Designing a minibinder for a bacterial Roadblock/LAMTOR2 domain-containing protein

This site on a bacterial Roadblock/LAMTOR2 domain-containing protein poses a problem of mixed chemistry. Leucines and isoleucines form a nonpolar helical surface, with charged and hydrogen-bonding groups among and around them. A binder has to shield the oily parts from water while leaving the polar groups either solvated or paired.

Target sequence: MNDRVDRILQEFASRSLEIEGAFLVSSQGQPITVAMGMEYNSALILAGTMLRLAQIVREEYAWQEIEQVSIRSQEGYVILFRCSKEVFLLVKTARVPWGFLDRDIHRTVKTLQSELQTTDIPRLTAEDSSQLTLLWEDRQIAASERAKTKFKLDGDFIARAQQELAQYIGPIASIVCKRVLAEKPNIDPSEFIEALAKHIPQQKQALNFQRHFLF

Starting binder, 68 residues: SRDRIRRDVAFHLELLAEAQKGDLTAAETQAIVDRLAAKYGLPELAEQARRLQKNGQAFYFGLLRRRR

Predicted starting complex, target first:
């Protein structure tokens, strides 16, 4: 395994609570690193679907090499970044404002691009892949458990949202925040902001509130 | 053929949405793929998924089609 690449990914995932998982995958669908913060089967599905979508666009619409594919859903972002001709970074995130992620992701991709120019990525045989899969499953379980404790709505974000909400609805903002969190304890940041915005009666003000946290 | 491309995209977007909701076991993954393959009339994708899971490969169905 290339410890430098693994360290780059570990530092990336640990710096940003919004990063739910990340790993490198080949253009042929072969996993290159342990999937940080993702269960093994989920990582394979995410990478495979994103690579297929990129391939469809390239082949059916005559686009040149795809640099990035991003899908934003209610669950968050799934993003595929090209790091080299044959290596991609897959990132899974919570649904948060893109500005929270943009700089860290861009810096990490640049670092990986530089590292991969100086390091050959070994091509895996079917036998090698089977052994790495077994090792991956063990490491993935440990990484998934750490990620579950890392990726949650934090108190600083809640406090900022409550203070901003109070600009529109006054001191009952604290009660509204507690109620929303009690109703959905696992709410992600973008869902939290949308739920809070529903308590602002004027639509223009609700949009302004959401825009402060825009994703 | 454009209809097939649209069904292929829809299949993959629904599969991706399931994987975003939470962790999936191998058995859960295959059940979802079987359901979506039937829904979109793409039975070959269910067979490809079984082969890819057996080999520990990413669910990159285009991998098998790139050799065409």
């Amino acid at each position: 395994m290339n410890d430098r690449v693994d360290r780059i990914l570990q530092e990336f995932a640990s710096r940003s609570l919004e990063i739910e998982g990340a790993f490198l995958v080949s253009s042929q669908g072969q996993p290159i690193t342990v999937a940080m913060g993702m269960e093994y089967n989920s990582a394979l599905i995410l990478a495979g679907t994103m690579l297929r979508l990129a391939q469809i666009v390239r082949e059916e619409y005559a686009w040149q090499e795809i640099e990035q594919v991003s899908i934003r859903s209610q669950e968050g972002y799934v993003i595929l970044f090209r790091c080299s001709k044959e290596v991609f970074l897959l990132v899974k995130t919570a649904r948060v404002p893109w500005g929270f992620l943009d700089r860290d992701i861009h810096r990490t991709v640049k670092t990986l691009q530089s590292e991969l120019q100086t390091t050959d990525i070994p091509r895996l045989t079917a036998e090698d892949s089977s052994q790495l899969t077994l090792l991956w499953e063990d490491r993935q379980i440990a990484a998934s458990e750490r990620a579950k404790t890392k990726f949650k709505l934090d108190g600083d974000f809640i406090a900022r949202a409550q203070q901003e909400l109070a600009q529109y609805i006054g001191p009952i903002a604290s009660i509204v925040c507690k109620r929303v969190l009690a109703e959905k304890p696992n709410i992600d940041p973008s869902e939290f902001i949308e739920a809070l915005a529903k308590h602002i009666p004027q639509q223009k003000q609700a949009l302004n509130f959401q825009r402060h946290f825009l994703f | 053929s454009r209809d097939r491309i649209r069904r292929d995209v829809a299949f993959h977007l629904e599969l991706l949405a399931e994987a975003q909701k939470g962790d999936l076991t191998a058995a859960e993954t295959q059940a979802i793929v079987d359901r979506l393959a039937a829904k979109y009339g793409l039975p070959e994708l269910a067979e490809q998924a079984r082969r890819l899971q057996k080999n520990g490969q990413a669910f990159y169905f285009g991998l098998l089609r790139r050799r065409r």

All structures and outcomes here are computed predictions, and none comes from an experiment.

The binder has three helices. At the start, its first helix runs along target I45, L46, T49, L53 and I56, with a salt bridge from binder D8 to target R52. The following loop meets target E39 and S42, and the other two helices also reach the site. Each round mutates the working design, meaning the best design so far, and is compared with it.

1. Binder A58, in the third helix, rests against target L44. What does A58R do?

Prediction: Computed binding goes down, and the mutation is dropped. The variant cannot be placed reliably on the target, so its contacts are unknown. A long, charged side chain may be a poor substitute for a methyl group beside leucine.

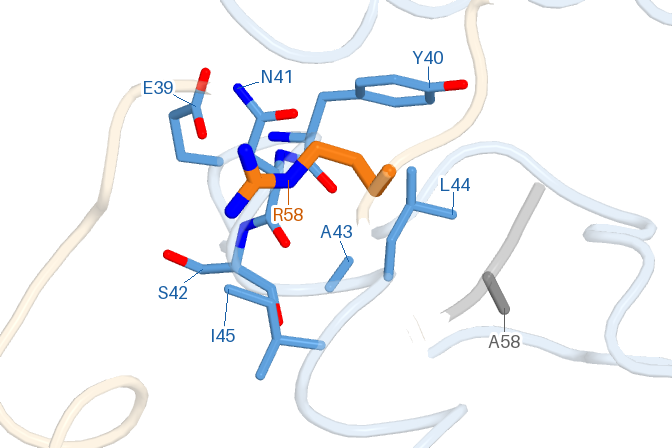
A58R is overlaid on the earlier pose near target L44 and I45, with the old side chain gray, the new one orange and target residues blue. The close-ups each come from a single predicted structure, whose polar contacts are dashed; the text follows the consensus of the predictions, so the two can differ.

2. Binder G56, in the third helix, only grazes target Y40, L44 and T133. How does G56Y fare?

Prediction: The mutation is computed to be favorable and enters the working design. The tyrosine just brushes target Y40 and E137, while binder A58 leaves target L44 and binder D23 nears the like charge of target E39. These contacts do not explain the gain, though replacing flexible glycine may steady the helix.

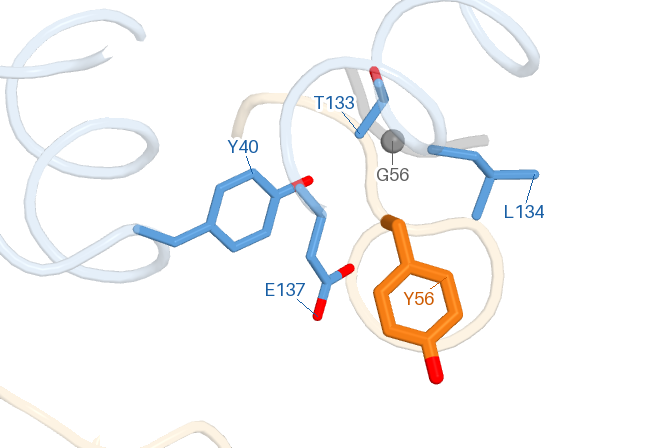
G56Y is shown with target Y40, T133, L134 and E137.

3. Binder L24, in the loop, touches target I45 and forms backbone hydrogen bonds to target N41 and S42. Binder Y56 lightly contacts target Y40 and E137. What follows from L24F/Y56D?

Prediction: The pair is predicted to be very harmful and is discarded. No dependable binding arrangement emerges. Phenylalanine might crowd the loop, and aspartate might weaken the helix or repel target E137, but the two effects cannot be separated.

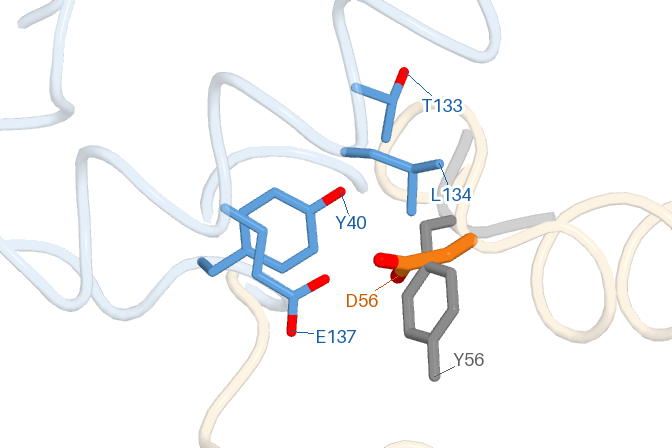
Y56D is overlaid on the earlier pose near target Y40, T133 and E137.

4. Binder N55, in the third helix, has no lasting contact with the target. Does N55R change anything?

Prediction: Computed binding goes up, and R55 is kept. The arginine has no steady partner either, but the binder shifts. Its Y56 now meets target G29 and Q30 and hydrogen-bonds to the backbone of target Q28, while its K21 and L24 lose contact with target E75 and I45, respectively. The benefit seems indirect, perhaps because arginine suits a helix better than asparagine does.

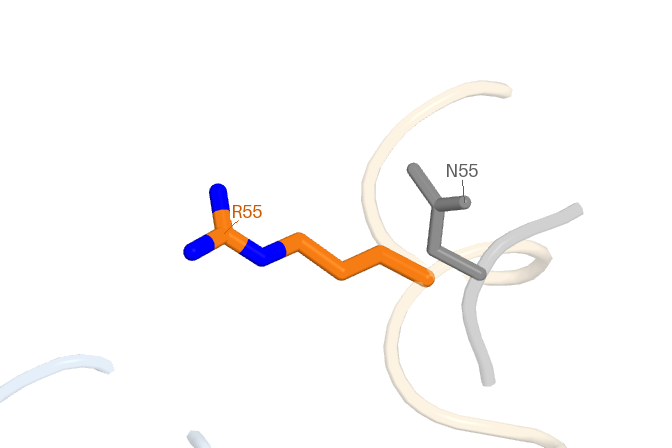
N55R is shown with the old binder overlaid on the new pose and no target residue near enough to draw.

5. The backbone of binder L24 now hydrogen-bonds to target S42. What is the effect of L24S?

Prediction: This change is computed to be strongly unfavorable, so leucine stays. The variant's position on the target is uncertain. Serine could make the same backbone bond, which suggests that the leucine side chain helps hold the loop in shape.

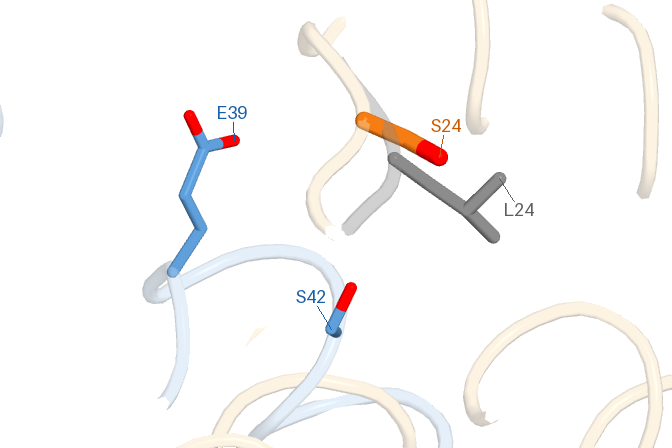
L24S is overlaid on the earlier pose beside target E39 and S42.

6. Binder L63, in the third helix, lies against target P31, I32 and T33. How does L63F compare?

Prediction: Computed binding goes down sharply, and the working design is unchanged. The binder moves, leaving the phenylalanine without a steady contact. Binder Y60 and L64 lose their hold on target P31, V34 and A35, although binder D23 gains a hydrogen bond to target S42. In this arrangement, the rigid ring probably cannot fit where leucine does.

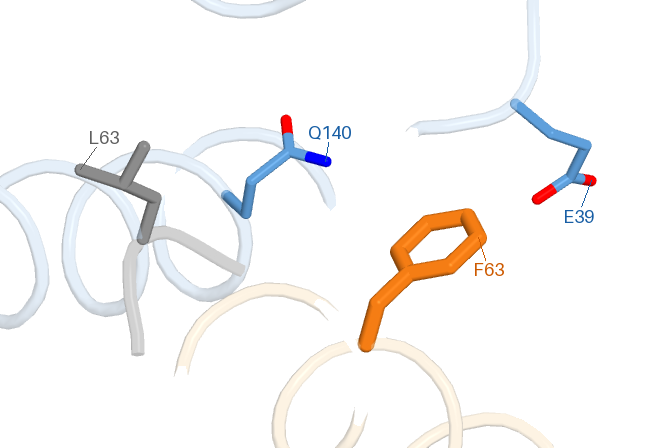
L63F is shown near target E39 and Q140, with the old binder overlaid on the new pose.

7. Binder A19, in the first helix, sits against target I45 and L46. Binder D23, in the loop, touches target E39 and hydrogen-bonds to its backbone. What happens with A19Q/D23N?

Prediction: Together they are predicted to be very harmful, and neither is kept. The complex is too uncertain to yield contacts. Glutamine may be too large and polar for alanine's nonpolar niche, but losing the aspartate could also matter.

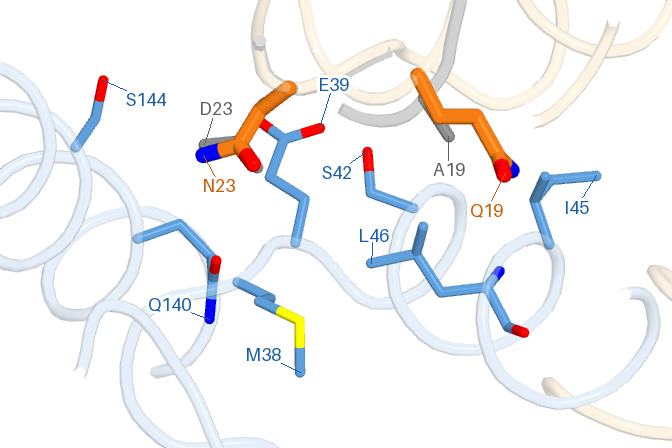
A19Q/D23N is overlaid on the earlier pose near target E39, S42, I45 and L46.

8. Binder D23 still contacts target E39 and bonds to its backbone. What does D23E, with the same charge and one more methylene, do?

Prediction: Computed binding goes down a long way, so aspartate remains. The glutamate touches target E39 without the backbone hydrogen bond, and the binder shifts, bringing its L15 onto target T49. The shorter side chain may suit the geometry that this bond requires in the present pose.

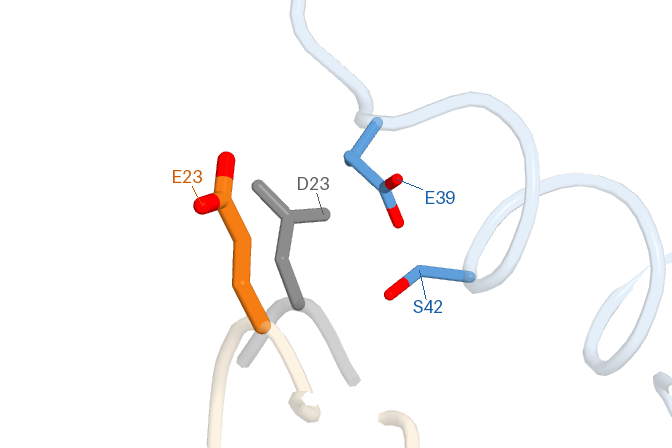
D23E is shown beside target E39 and S42, with the old binder overlaid on the new pose.

9. Binder D23 and L24 link the loop to target E39 and S42, respectively. How does D23E/L24K fare?

Prediction: The combination is computed to be highly unfavorable and is set aside. It gives no trustworthy placement. D23E alone is already very costly in this working design, so the share due to lysine is unclear, but it provides no rescue.

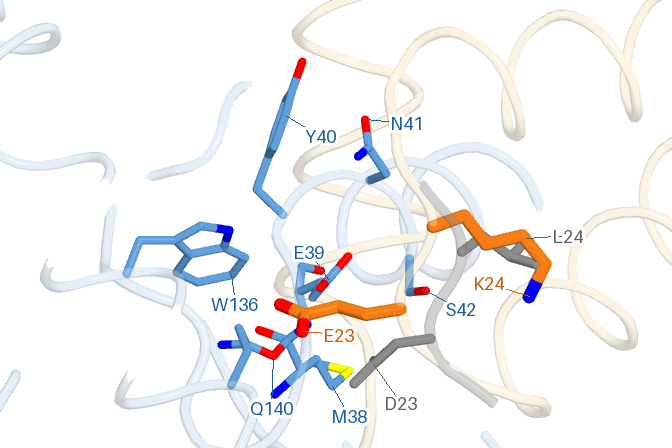
D23E/L24K is overlaid on the earlier pose near target E39, Y40, N41 and S42.

10. Binder A49, in the third helix, makes no consistent contact with the target. What comes of A49Y?

Prediction: Computed binding goes up greatly, and Y49 joins the working design. The tyrosine lies against target L44 and G48 and hydrogen-bonds to the backbone of target T49. As the binder resettles, its L52 meets target G29 and L44 and its T29 meets target N41, while its L16 and A19 give up some nonpolar contacts. Because target G48 has no side chain, it probably leaves room for a ring to approach the helix and reach the backbone with its hydroxyl.

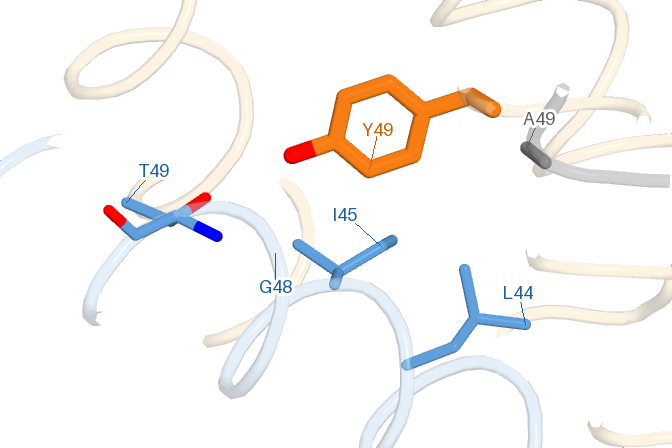
A49Y is shown with target L44, I45, G48 and T49.

11. Binder L63 now rests on target A126 and S129. What does L63F do in this setting?

Prediction: It is predicted to be harmless, with no clear gain, and is not adopted. The phenylalanine contacts target V34 and L132, while binder R67 parts from target S130. The contrast with round 6 suggests that the position's new surroundings have room for a ring.

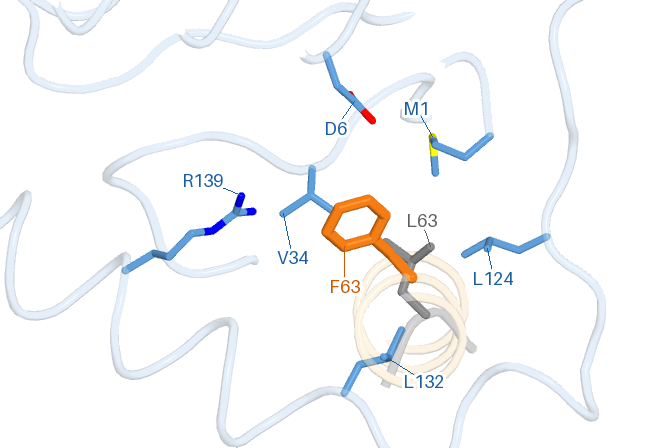
L63F is shown near target V34, L124 and L132, with the old binder overlaid on the new pose.

12. Binder G22, in the loop, has only a glancing contact with target S42. What is the effect of G22Y?

Prediction: Computed binding stays about level, and glycine is retained. The tyrosine finds no steady partner, which may be why it adds little. Changes elsewhere, including binder F61 reaching target Y40 and binder R67 leaving target S130, bring no net advantage.

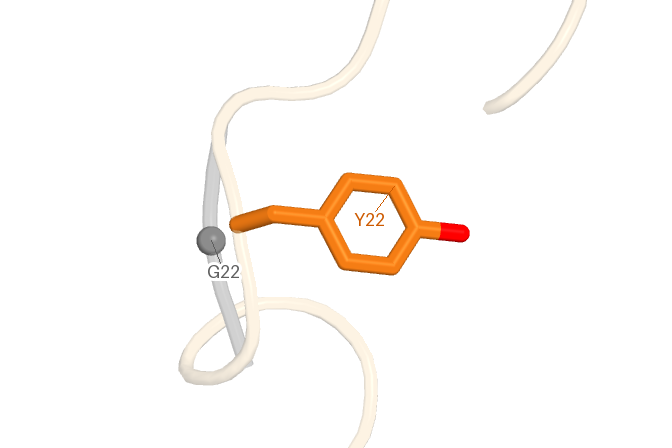
G22Y is shown with no target residue near enough to draw.

13. Binder Y56 now nestles among target P31, Y40, A43 and L44 and hydrogen-bonds to the backbone of target G29. What happens with Y56G?

Prediction: The reversal is computed to be strongly unfavorable, so tyrosine stays. Glycine offers only a backbone hydrogen bond to target Y40. The binder shifts, regaining earlier contacts through its L16 and A19 but pulling its Y49 off target L44 and G48. Binder Y56 appears to have become an anchor that also helps seat the other tyrosine.

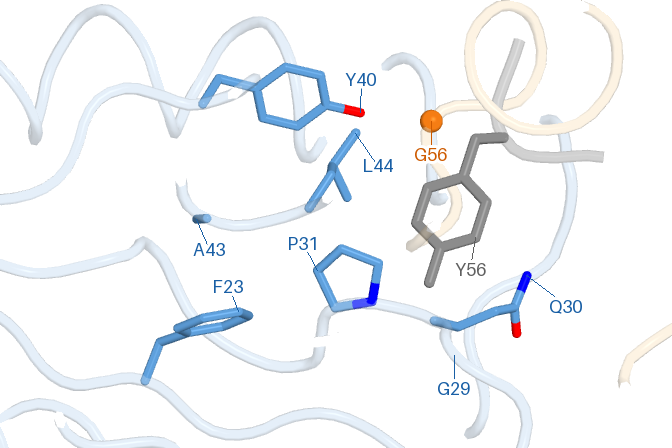
Y56G is shown with target G29, P31, Y40, A43 and L44.

14. Binder D23 touches target E39, now without the backbone hydrogen bond, and binder L63 lies on target A126 and S129. How does D23E/L63F compare?

Prediction: The pair is computed to be roughly neutral and is not carried forward. In a shifted pose, binder E23 still touches target E39 and binder F63 meets target V34. Unlike in round 8, the aspartate has no hydrogen bond to the target to lose, which may explain why glutamate is tolerated.

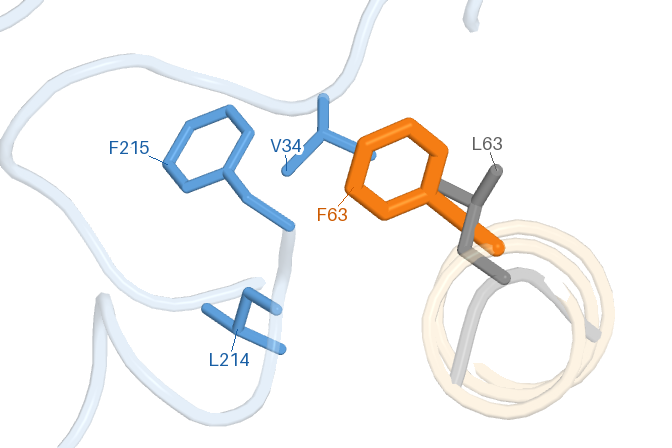
L63F is shown near target V34, L214 and F215, with the old binder overlaid on the new pose.

15. Binder V9, in the first helix, contacts target L53 and I56, while binder Q30, in the second, has no steady target partner. What follows from V9I/Q30M?

Prediction: The pair is predicted to be helpful, and both mutations are kept. The pose adjusts, with isoleucine touching the same target residues and methionine making no lasting contact. Isoleucine may fill the nonpolar patch more fully, or methionine may support the binder's fold, but neither is tested alone.

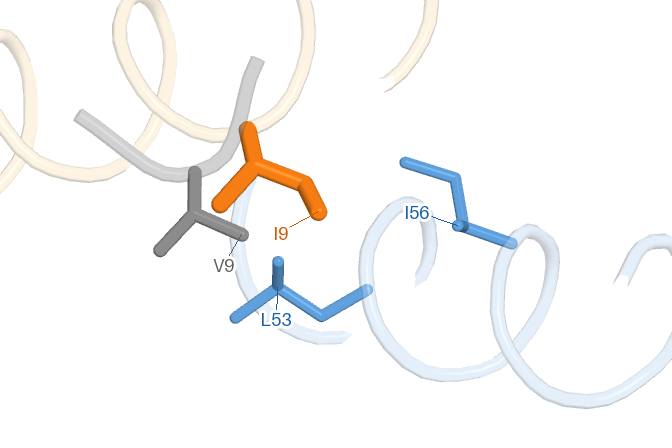
V9I is shown with target L53 and I56.

16. Binder Q20, in the first helix, hydrogen-bonds to target S73 and touches target E75. Binder F59, in the third, covers target P31, I32, T33 and V34. What does Q20W/F59Y do?

Prediction: Computed binding goes down steeply, and both mutations are dropped. The tryptophan spreads over target S73, E75 through V78, and K92, bonding to K92 through its backbone, but the hydrogen bond to S73 is gone. In the shifted pose, binder Y59 touches only target Q30. Losing either the polar bond or the phenylalanine's packing could be responsible, and the tryptophan's broad contact does not compensate.

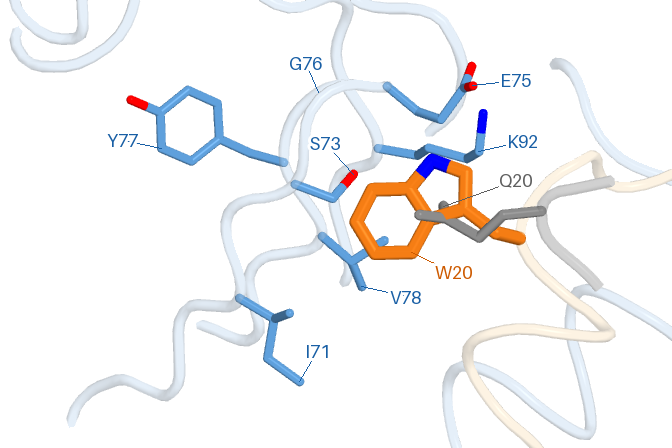
Q20W is shown with target S73, E75, Y77, V78 and K92.

17. Binder R68, at the end of the chain, has no persistent contact with the target. How does R68M fare?

Prediction: The mutation is predicted to be harmless but no improvement, so arginine remains. Although the pose shifts, methionine also finds no steady partner, suggesting that this side chain contributes little to the interface.

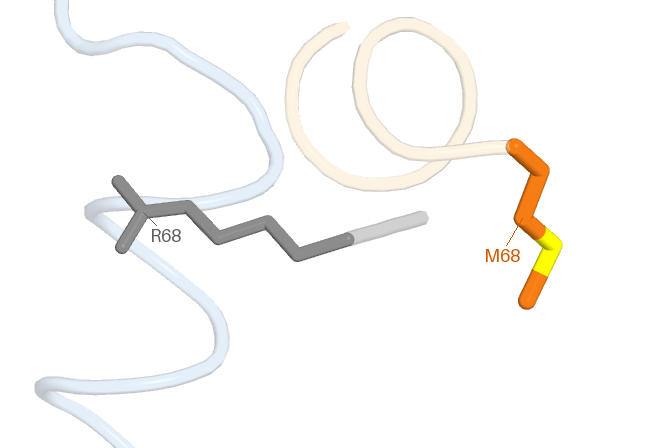
R68M is shown with the old binder overlaid on the new pose and no target residue near enough to draw.

The best design overall is the working design from round 15, carrying V9I/Q30M/A49Y/N55R/G56Y. Its predicted binding is far better than that of the starting binder, and its interface is modelled with confidence.

Final sequence: SRDRIRRDIAFHLELLAEAQKGDLTAAETMAIVDRLAAKYGLPELAEQYRRLQKRYQAFYFGLLRRRR

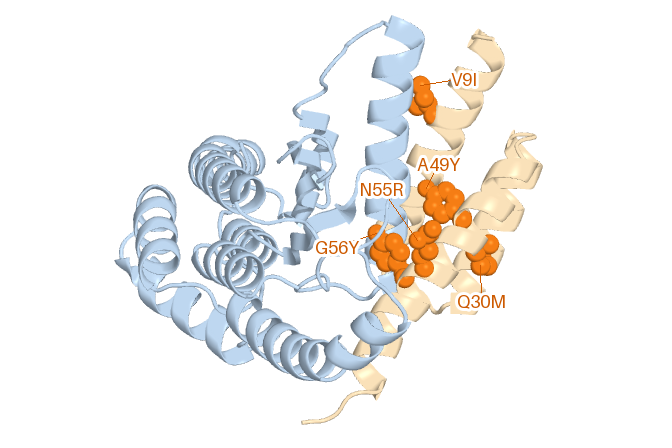
The whole final complex is shown with the target pale blue, the binder pale orange and the side chains that differ from the start as orange spheres.

What does this target want from a binder? Above all, the predictions favor third-helix side chains that combine an aromatic face with a hydrogen-bonding tip. Binder Y49 covers target L44 and G48, binder Y56 sits among target P31, Y40, A43 and L44, and both bond to the target's backbone. Binder F59 and Y60 extend this aromatic surface toward target V34, though neither is tested alone. Arginine at binder position 55 is also favored, apparently indirectly.

Along the first helix, the favored design sets nonpolar binder I9, L15, L16 and A19 against target I45, L46, L53 and I56. Polar pairs flank this strip, joining binder D8 to target R52 and binder Q20 to target S73. The support for binder I9 is shared with M30, which arrives alongside it.

The predictions favor keeping binder L24, since every variant replacing it fares much worse, and they argue against returning binder position 56 to glycine or making the paired changes A19Q/D23N and Q20W/F59Y. Arginine at binder position 58 is disfavored in the starting design. D23E and L63F are very costly in one pose and merely tolerated in another, so the predicted value of a side chain needs a fresh look whenever the binder moves.